Reading substitutions at a nanobody interface: a thioredoxin-like target

The target is a thioredoxin-like fold domain-containing protein from the Terrabacteria group. The surface the binder covers is a mixed one. A helix offers acidic, basic and small side chains, while the neighboring loops and strands add small, greasy and polar patches. Folds of this family often carry a pair of cysteines at the start of such a helix, and this one does too.

The binder is a nanobody, which usually grips its target through three loops: CDR1, CDR2 and CDR3. All structures and all changes in binding described here are computed predictions, not measurements.

Target sequence: MGLFGKKKETIQVGMSAPEVSDARVKILGPGCRKCQALEASVTRALAEMGSAEPIEHVTDYAQIAAYSVMSTPALVIDGAVVSSGTVLDVEEVKTLLRQKLQAPK
Starting binder sequence: QVQLVESGGGSVQAGGSLRLSCAASGQLSNFLVLGWFRQAPGKEREGVAALFFDDDSTYYADSVKGRFTVSLDNAKNTVYLQMNSLKPEDTALYYCAAKPPTFGRRRGGGNYDYWGQGTQVTVSA

Modelled complex:
């Protein structure tokens, strides 16, 4: 039975559980090499910050288009496109994550 | 389908050591990263360490860097978390979780799709 270690998204009392796919950190892109590299940088940055923050990888063409980015991959933090068309290194990502996730304005 | 099982938790006095194990039922090389997470009562779950399978690099949260070490035993298909110089603040339920390569998967958020049941670590002052 594959239910032990069940995802933390348990069924709530008759209400839809919050979708994990609405993550605060998103990477937009179809899965190209640059998209994979950006994901690796963001994953490493979150790990170095001790964060369990999930990363959503948005690959659906229509959803990507809704962000109006000029190129992929793009990094989105709390709804804001903070980078597009480039692969940030780990330290650049940590800087952006600190500004957007751990230092509420 | 992969199952992760943690073991090695227990009670220890401050300054002590414990080694946690995360045994996998499937090949660990099918993952991008295996992470160790912890959650103390009333607190958010936080990541403490990670092992990246593409280059064998390891990463640690600042709060545990220098005290915790991740290692891999390929023969046993198991990842370990060696926890030294333990502090009461390290008291938590510890989980291992695995993230498959995203570019071959289009489903959902929550990059760590496979989670263990957790093992309790309690550090007494």
């Amino acid at each position: 039975m594959g239910l032990f270690g069940k995802k933390k998204e348990t069924i709530q009392v008759g209400m839809s559980a919050p979708e994990v796919s609405d993550a605060r950190v998103k990477i937009l892109g179809p899965g190209c090499r640059k998209c994979q590299a950006l994901e690796a940088s963001v994953t490493r940055a979150l790990a170095e910050m001790g964060s369990a923050e999930p990363i959503e990888h948005v690959t659906d063409y229509a959803q990507i288009a809704a962000y109006s980015v000029m190129s992929t991959p793009a990094l989105v933090i709390d709804g804001a496109v903070v980078s597009s068309g480039t692969v940030l290194d780990v330290e650049e990502v940590k800087t952006l994550l600190r500004q957007k996730l751990q230092a509420p304005k | 389908q992969v199952q992760l099982v943690e073991s090695g938790g227990g009670s220890v006095q401050a300054g002590g050591s414990l080694r946690l194990s995360c045994a996998a039922s499937g090949q660990l090389s099918n993952f991008l990263v295996l992470g160790w997470f912890r959650q103390a009562p009333g607190k958010e779950r936080e990541g403490v360490a990670a092992l990246f399978f593409d280059d064998d690099s390891t990463y640690y949260a600042d709060s545990v860097k220098g005290r915790f070490t991740v290692s891999l035993d390929n023969a046993k298909n198991t990842v370990y978390l060696q926890m030294n110089s333990l502090k009461p603040e390290d008291t938590a339920l510890y989980y291992c979780a695995a993230k498959p390569p995203t570019f071959g998967r289009r489903r959902g958020g929550g990059n760590y799709d496979y989670w263990g049941q957790g093992t309790q670590v309690t550090v007494s002052a």

Numbering runs sequentially along each chain. On the target, the helix presents C35, Q36, E39, A40, T43, R44, A47 and E48; I27 and H57 lie on strands, and G31, A52, P54, I55 and T59 on loops. The starting binder has no trustworthy modelled placement, so reasons drawn from it rest on side-chain chemistry alone. Each candidate is compared with the parent, the best design so far.

1. What if two neighboring acids in CDR2 change together, D54E/D55Q, one keeping its charge and the other losing it? The candidate is predicted to bind more weakly, so the parent stays. Neither version has a reliable placement that would show contacts. Losing an acid may matter on a surface that contains the basic R44, but the pair cannot be separated.

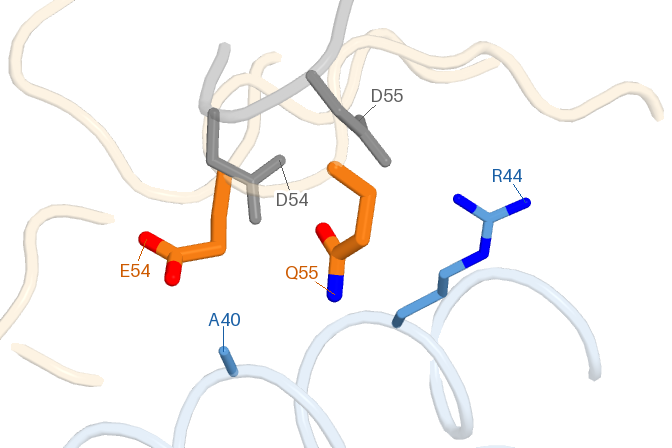
Close-up of D54E/D55Q with target residues A40 and R44; the old side chains are gray, the new ones orange and the target's residues blue. In every panel, a dashed line is a polar contact in that particular model; the text goes by what most predictions agree on, which may be fewer bonds.

2. Now consider CDR3 and F103M/N111R, which trades an aromatic ring for a flexible chain and a neutral amide for a positive charge. This candidate is predicted to destabilize the complex, and the parent is kept. No contacts are resolved before or after. Either loss, ring or amide, could contribute.

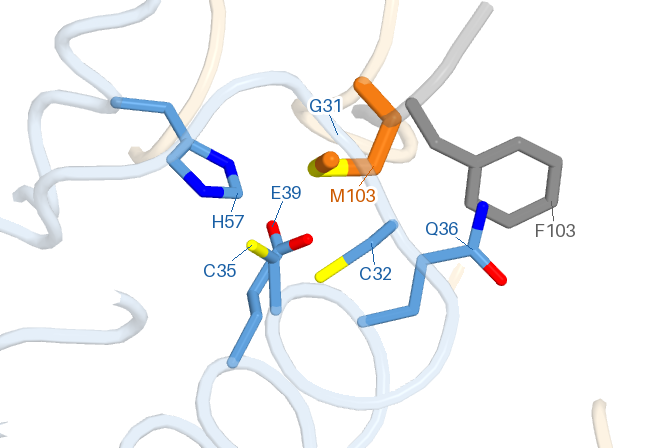
Close-up of F103M with target residues including C35, Q36, E39 and H57.

3. Can CDR2 do without two of its aromatic rings, as in F52I/Y59M? The candidate is predicted to bind more weakly than the parent, which remains in place. With no dependable contacts to compare, the likeliest common thread is that both substitutions remove aromatic surface.

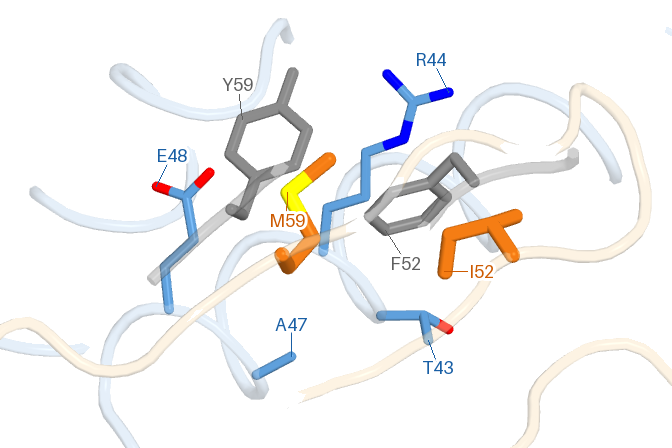
Close-up of F52I/Y59M with target residues T43, R44, A47 and E48.

4. How about K99F/G110H in CDR3, which swaps a positive charge for a ring and gives a bare glycine a side chain? It is predicted to destabilize the complex; the parent carries on. The model settles on no contacts for either version. Losing a lysine could cost attraction to an acidic patch, though the added bulk at 110 may share the blame.

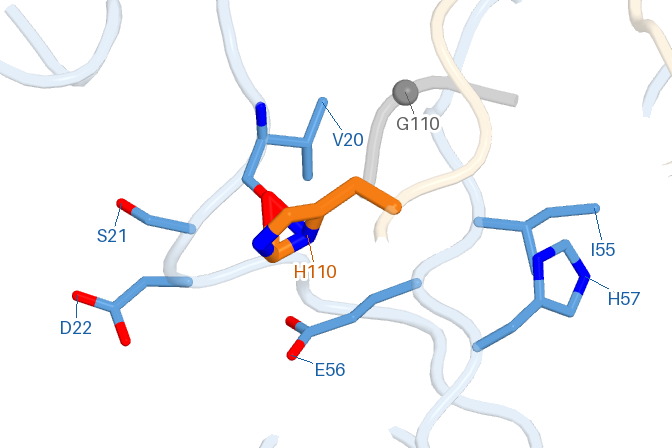
Close-up of G110H with target residues including V20, I55 and H57.

5. Suppose one substitution removes an acid and another adds one: D54N in CDR2 with G108E in CDR3. Predicted stability is about the same, and the parent is retained. N54 makes only a marginal contact with the target's R44, and E108 finds no lasting partner. That fits a small net effect, although opposing effects could also cancel.

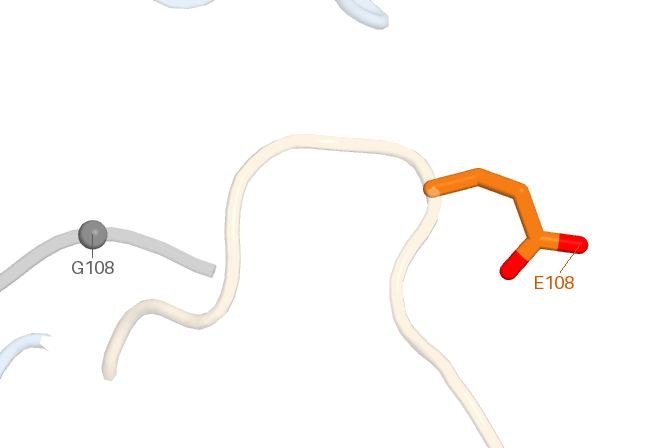
Close-up of G108E, with no target residue close enough to be drawn.

6. What do two modest CDR3 changes do, G109A/D113N, adding a methyl group and neutralizing an acid? The candidate is predicted to bind about as tightly as the parent, which is not replaced. No contacts can be read for either residue, so the contacts do not explain the result; the changes may simply be small enough to tolerate.

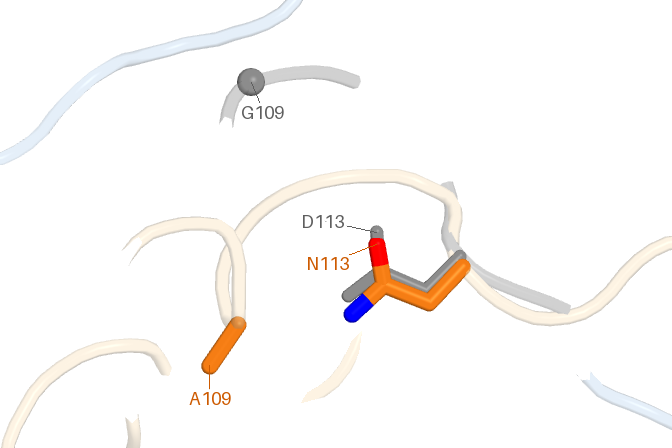
Close-up of G109A/D113N, with no target residue close enough to be drawn.

7. Would it help to keep the ring at 103 but add a hydroxyl, while an acid in CDR2 becomes histidine: D55H/F103Y? This one is predicted to destabilize the complex, and the parent stands. Contacts are unresolved on both sides. The lost acid at 55 and the added polarity at 103 are both plausible causes.

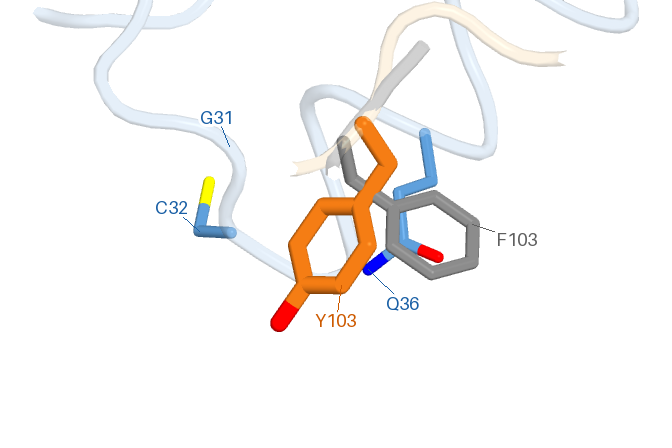
Close-up of F103Y with target residues G31, C32 and Q36.

8. Here is a single substitution, N111D in CDR3, almost unchanged in size but now negatively charged. What would you expect? It is predicted to bind more weakly, so N111 is kept. No contacts are visible, but because the shape barely changes, the swap of a neutral amide for a charge is the natural suspect.

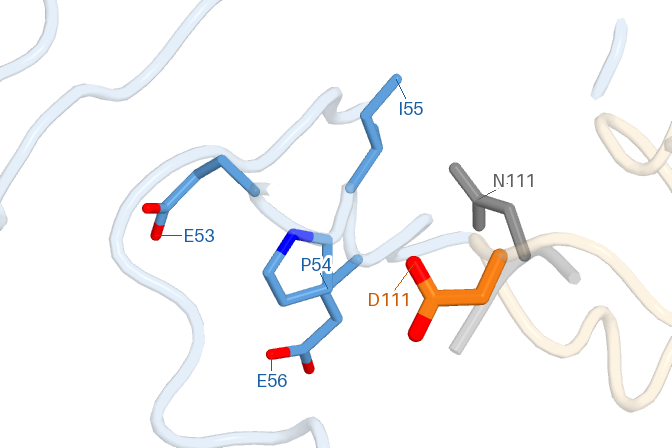
Close-up of N111D with target residues E53, P54, I55 and E56.

9. What if CDR1 is stiffened with proline while CDR2 trades a ring for a branched chain, V33P/F52I? The candidate is predicted to destabilize the complex, leaving the parent unchanged. Neither residue has a dependable contact in either version. Proline restricts the backbone and isoleucine lacks a ring, so either could hurt.

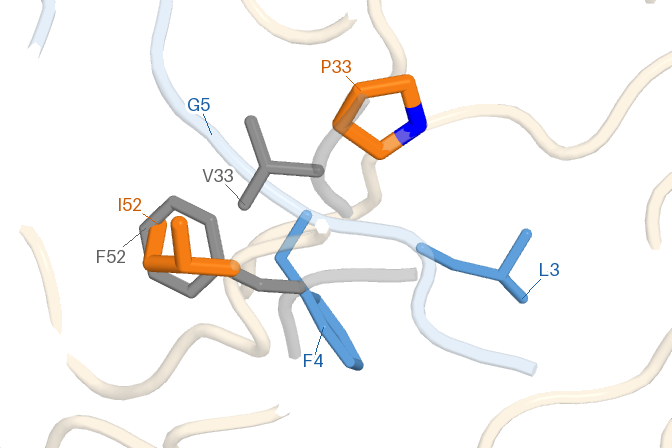
Close-up of V33P/F52I with target residues L3, F4 and G5.

10. And F52I on its own? It too is predicted to bind more weakly, and the parent keeps F52. The contacts remain unresolved, but this time nothing else has changed. Isoleucine is still greasy, which suggests that the aromatic ring itself matters here.

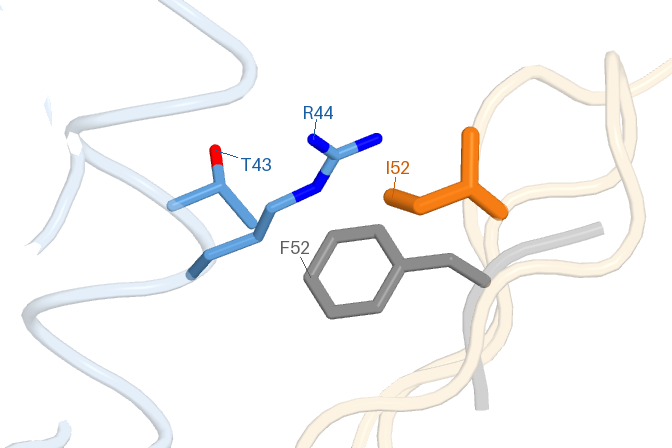
Close-up of F52I with target residues T43 and R44.

11. Could a ring replace an acid in CDR2 while another ring leaves CDR3, as in D55Y/Y112V? The candidate is predicted to destabilize the complex; the parent is kept. No contacts are established for either residue. Position 55 again loses its negative charge, but the smaller side chain at 112 could be equally responsible.

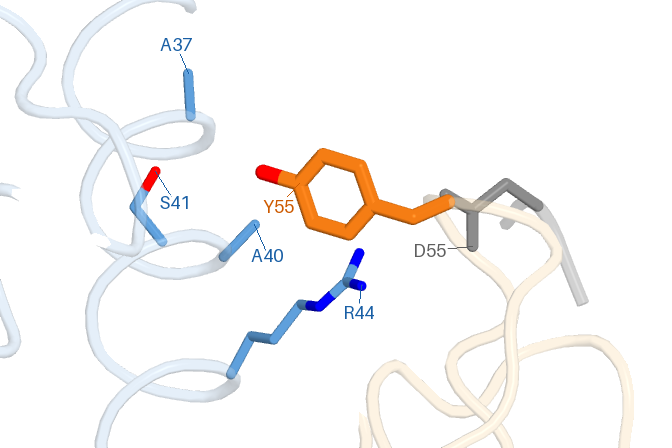
Close-up of D55Y with target residues A37, A40, S41 and R44.

12. If a ring is useful at 52, is a larger one better? F52W/F103L tests that while also removing the ring at 103. It is predicted to bind more weakly, and the parent remains. With contacts unresolved, tryptophan cannot be judged alone: its extra bulk or the lost ring at 103 might be at fault.

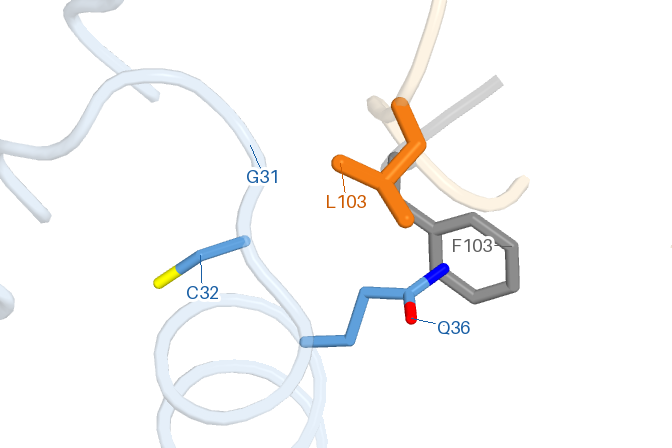
Close-up of F103L with target residues G31, C32 and Q36.

13. What happens when two small residues grow, S57W in CDR2 and G109V in CDR3? The candidate is predicted to destabilize the complex, so the small pair stays in the parent. No reliable contacts exist to show where the new side chains would go. Crowding is a reasonable guess, without saying which residue causes it.

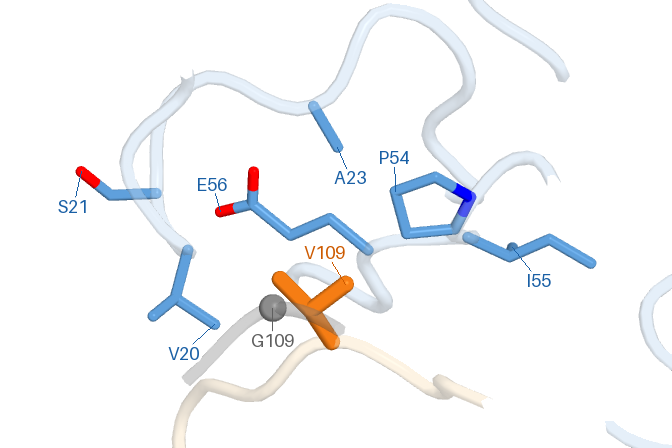
Close-up of G109V with target residues including V20, P54 and I55.

14. Consider Y59D/G109S, which puts an acid in place of a CDR2 ring and a small polar side chain on a CDR3 glycine. It is predicted to bind more weakly, and the parent is retained. Neither version shows usable contacts. An acid at 59 gives up the ring and may be repelled by acidic target residues.

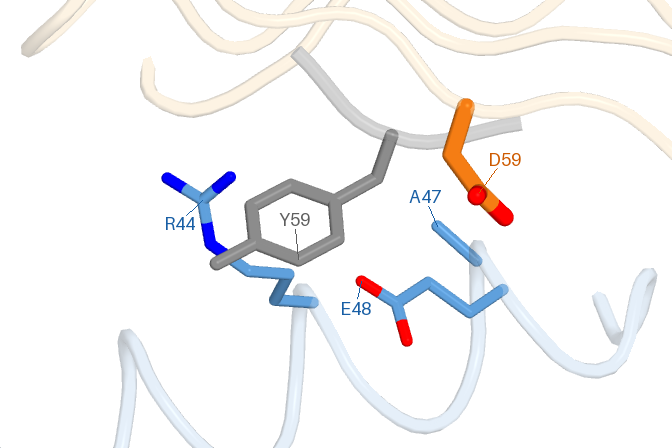
Close-up of Y59D with target residues R44, A47 and E48.

15. What about Y59H alone, which keeps an aromatic ring but makes it smaller and more polar? This candidate is predicted to stabilize the complex and becomes the new parent. Where Y59 had no dependable contact, H59 now hydrogen-bonds to the target's R44 and E48 and lies against both. A compact, polar ring plausibly suits this charged patch.

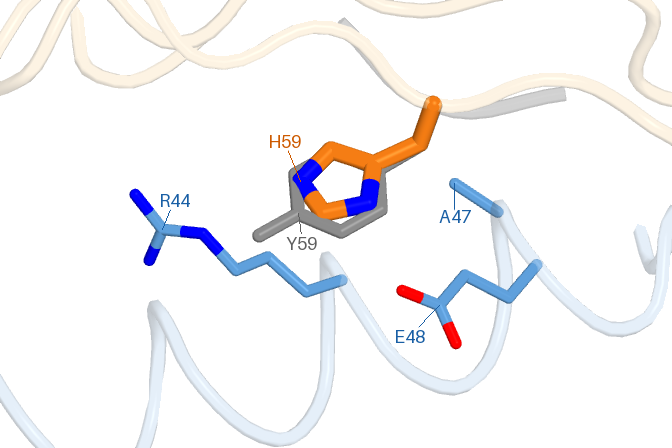
Close-up of Y59H with target residues R44, A47 and E48.

16. With H59 in place, what does F103T/R106S do to CDR3? Predicted binding is about the same, and the parent is kept. F103 rests against I27, G31, C35, Q36, H57 and T59, whereas T103 only grazes T59, as residue 106 does before and after. So much lost contact ought to hurt; the binder also shifts on the target, which may compensate.

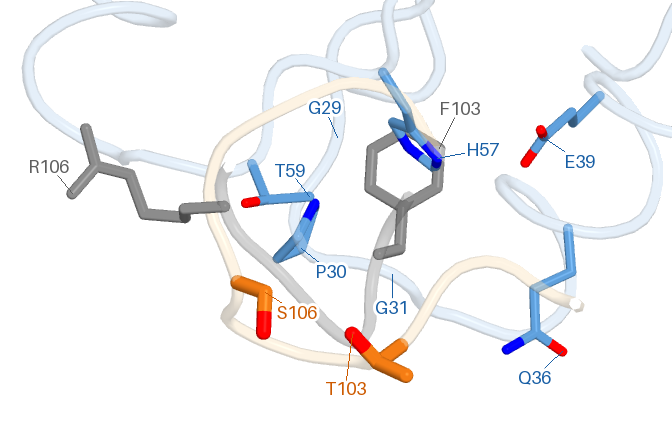
Close-up of F103T/R106S with target residues including G31, Q36, H57 and T59.

17. Next comes L32E/P101Y, an acid in CDR1 and a ring in CDR3. The candidate is predicted to bind far more tightly and becomes the new parent. L32 touched E39; E32 sits near that like charge but packs against T43, while residue 101 has no steady contact either way. The binder shifts: F52 trades T43 for A47, T102 and F103 reach E39, and H59 loses its hydrogen bonds. The new placement may matter more than either side chain, but the contacts do not settle it.

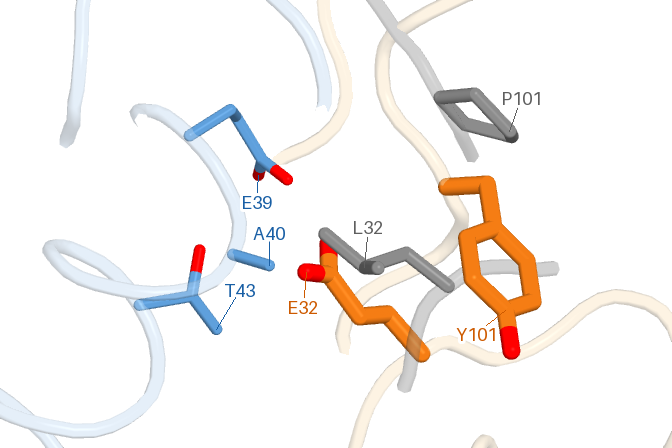
Close-up of L32E/P101Y with target residues E39, A40 and T43.

18. Does the preference at 59 survive in this new setting? H59Y/R105S restores the tyrosine and shortens a CDR3 arginine. It is predicted to destabilize the complex strongly, so H59 and R105 stay. H59 packs on E48; Y59 packs on A47 and E48 and its side chain hydrogen-bonds to E48's backbone. Residue 105 has no steady contact in either version. The contacts alone do not explain so large a loss, though the placement shifts.

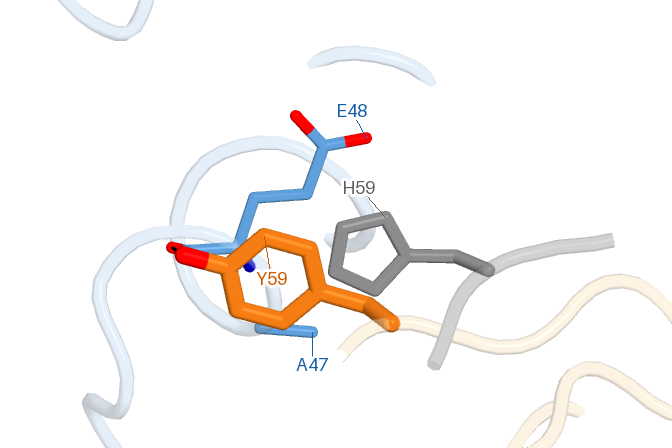
Close-up of H59Y with target residues A47 and E48.

19. Finally, what if CDR3 loses two side chains at once, T102G/R105G? The candidate is predicted to stabilize the complex and is carried forward. T102 hydrogen-bonded to E39 and packed on E39 and H57; G102 keeps a hydrogen bond to E39 through its backbone. Residue 105 touches nothing steadily before or after. As the binder shifts, F103 gains I27 and G109's backbone bonds to H57. Glycine's flexibility may help the loop settle, but the two substitutions are not separated.

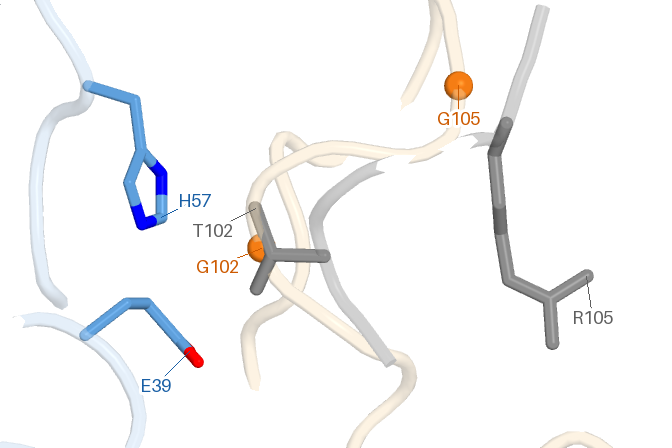
Close-up of T102G/R105G with target residues E39 and H57.

The last candidate is the overall best, carrying L32E, Y59H, P101Y, T102G and R105G, and is predicted to bind far more tightly than the starting design.

Final binder sequence: QVQLVESGGGSVQAGGSLRLSCAASGQLSNFEVLGWFRQAPGKEREGVAALFFDDDSTHYADSVKGRFTVSLDNAKNTVYLQMNSLKPEDTALYYCAAKPYGFGGRRGGGNYDYWGQGTQVTVSA

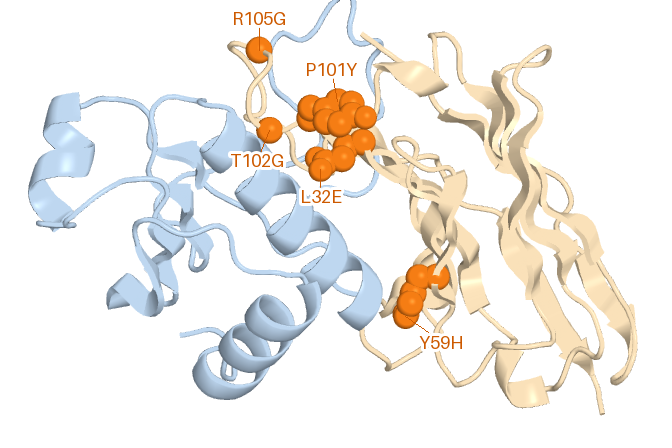
The whole final complex, with the target pale blue, the binder pale orange and the side chains that differ from the start shown as orange spheres.

What does this target want from a binder? The final modelled interface, held with moderate confidence, points to a few positions. In CDR2, the predictions favor acids at 54 and 55, which form salt bridges with R44; every loss of the acid at 55 came with a weaker prediction, though always alongside another change, while D54N in a pair was neutral. F52 packs on R44 and A47, and isoleucine fails there even alone. Position 59 favors histidine, against E48, over the tyrosine, methionine and aspartate tried. S57 hydrogen-bonds to R44 and is best kept small, with some doubt.

In CDR3, K99 pairs with E39 and also reaches T43, so a positive charge looks useful. F103 fills the broadest greasy contact, yet threonine's neutral result warns against calling it essential. N111 packs on P54 and I55 and bonds to I55's backbone; a neutral amide is favored over a charge. Glycines at 102 and 109 offer backbone hydrogen bonds to E39 and H57, and bulk at 109 is best avoided, though it was never tested alone. Around A52, F37, Y112 and W115 supply aromatic packing.

E32 remains a puzzle, because it sits near the like-charged E39 in a strongly favored design. Treat it as part of a combination, not as a rule.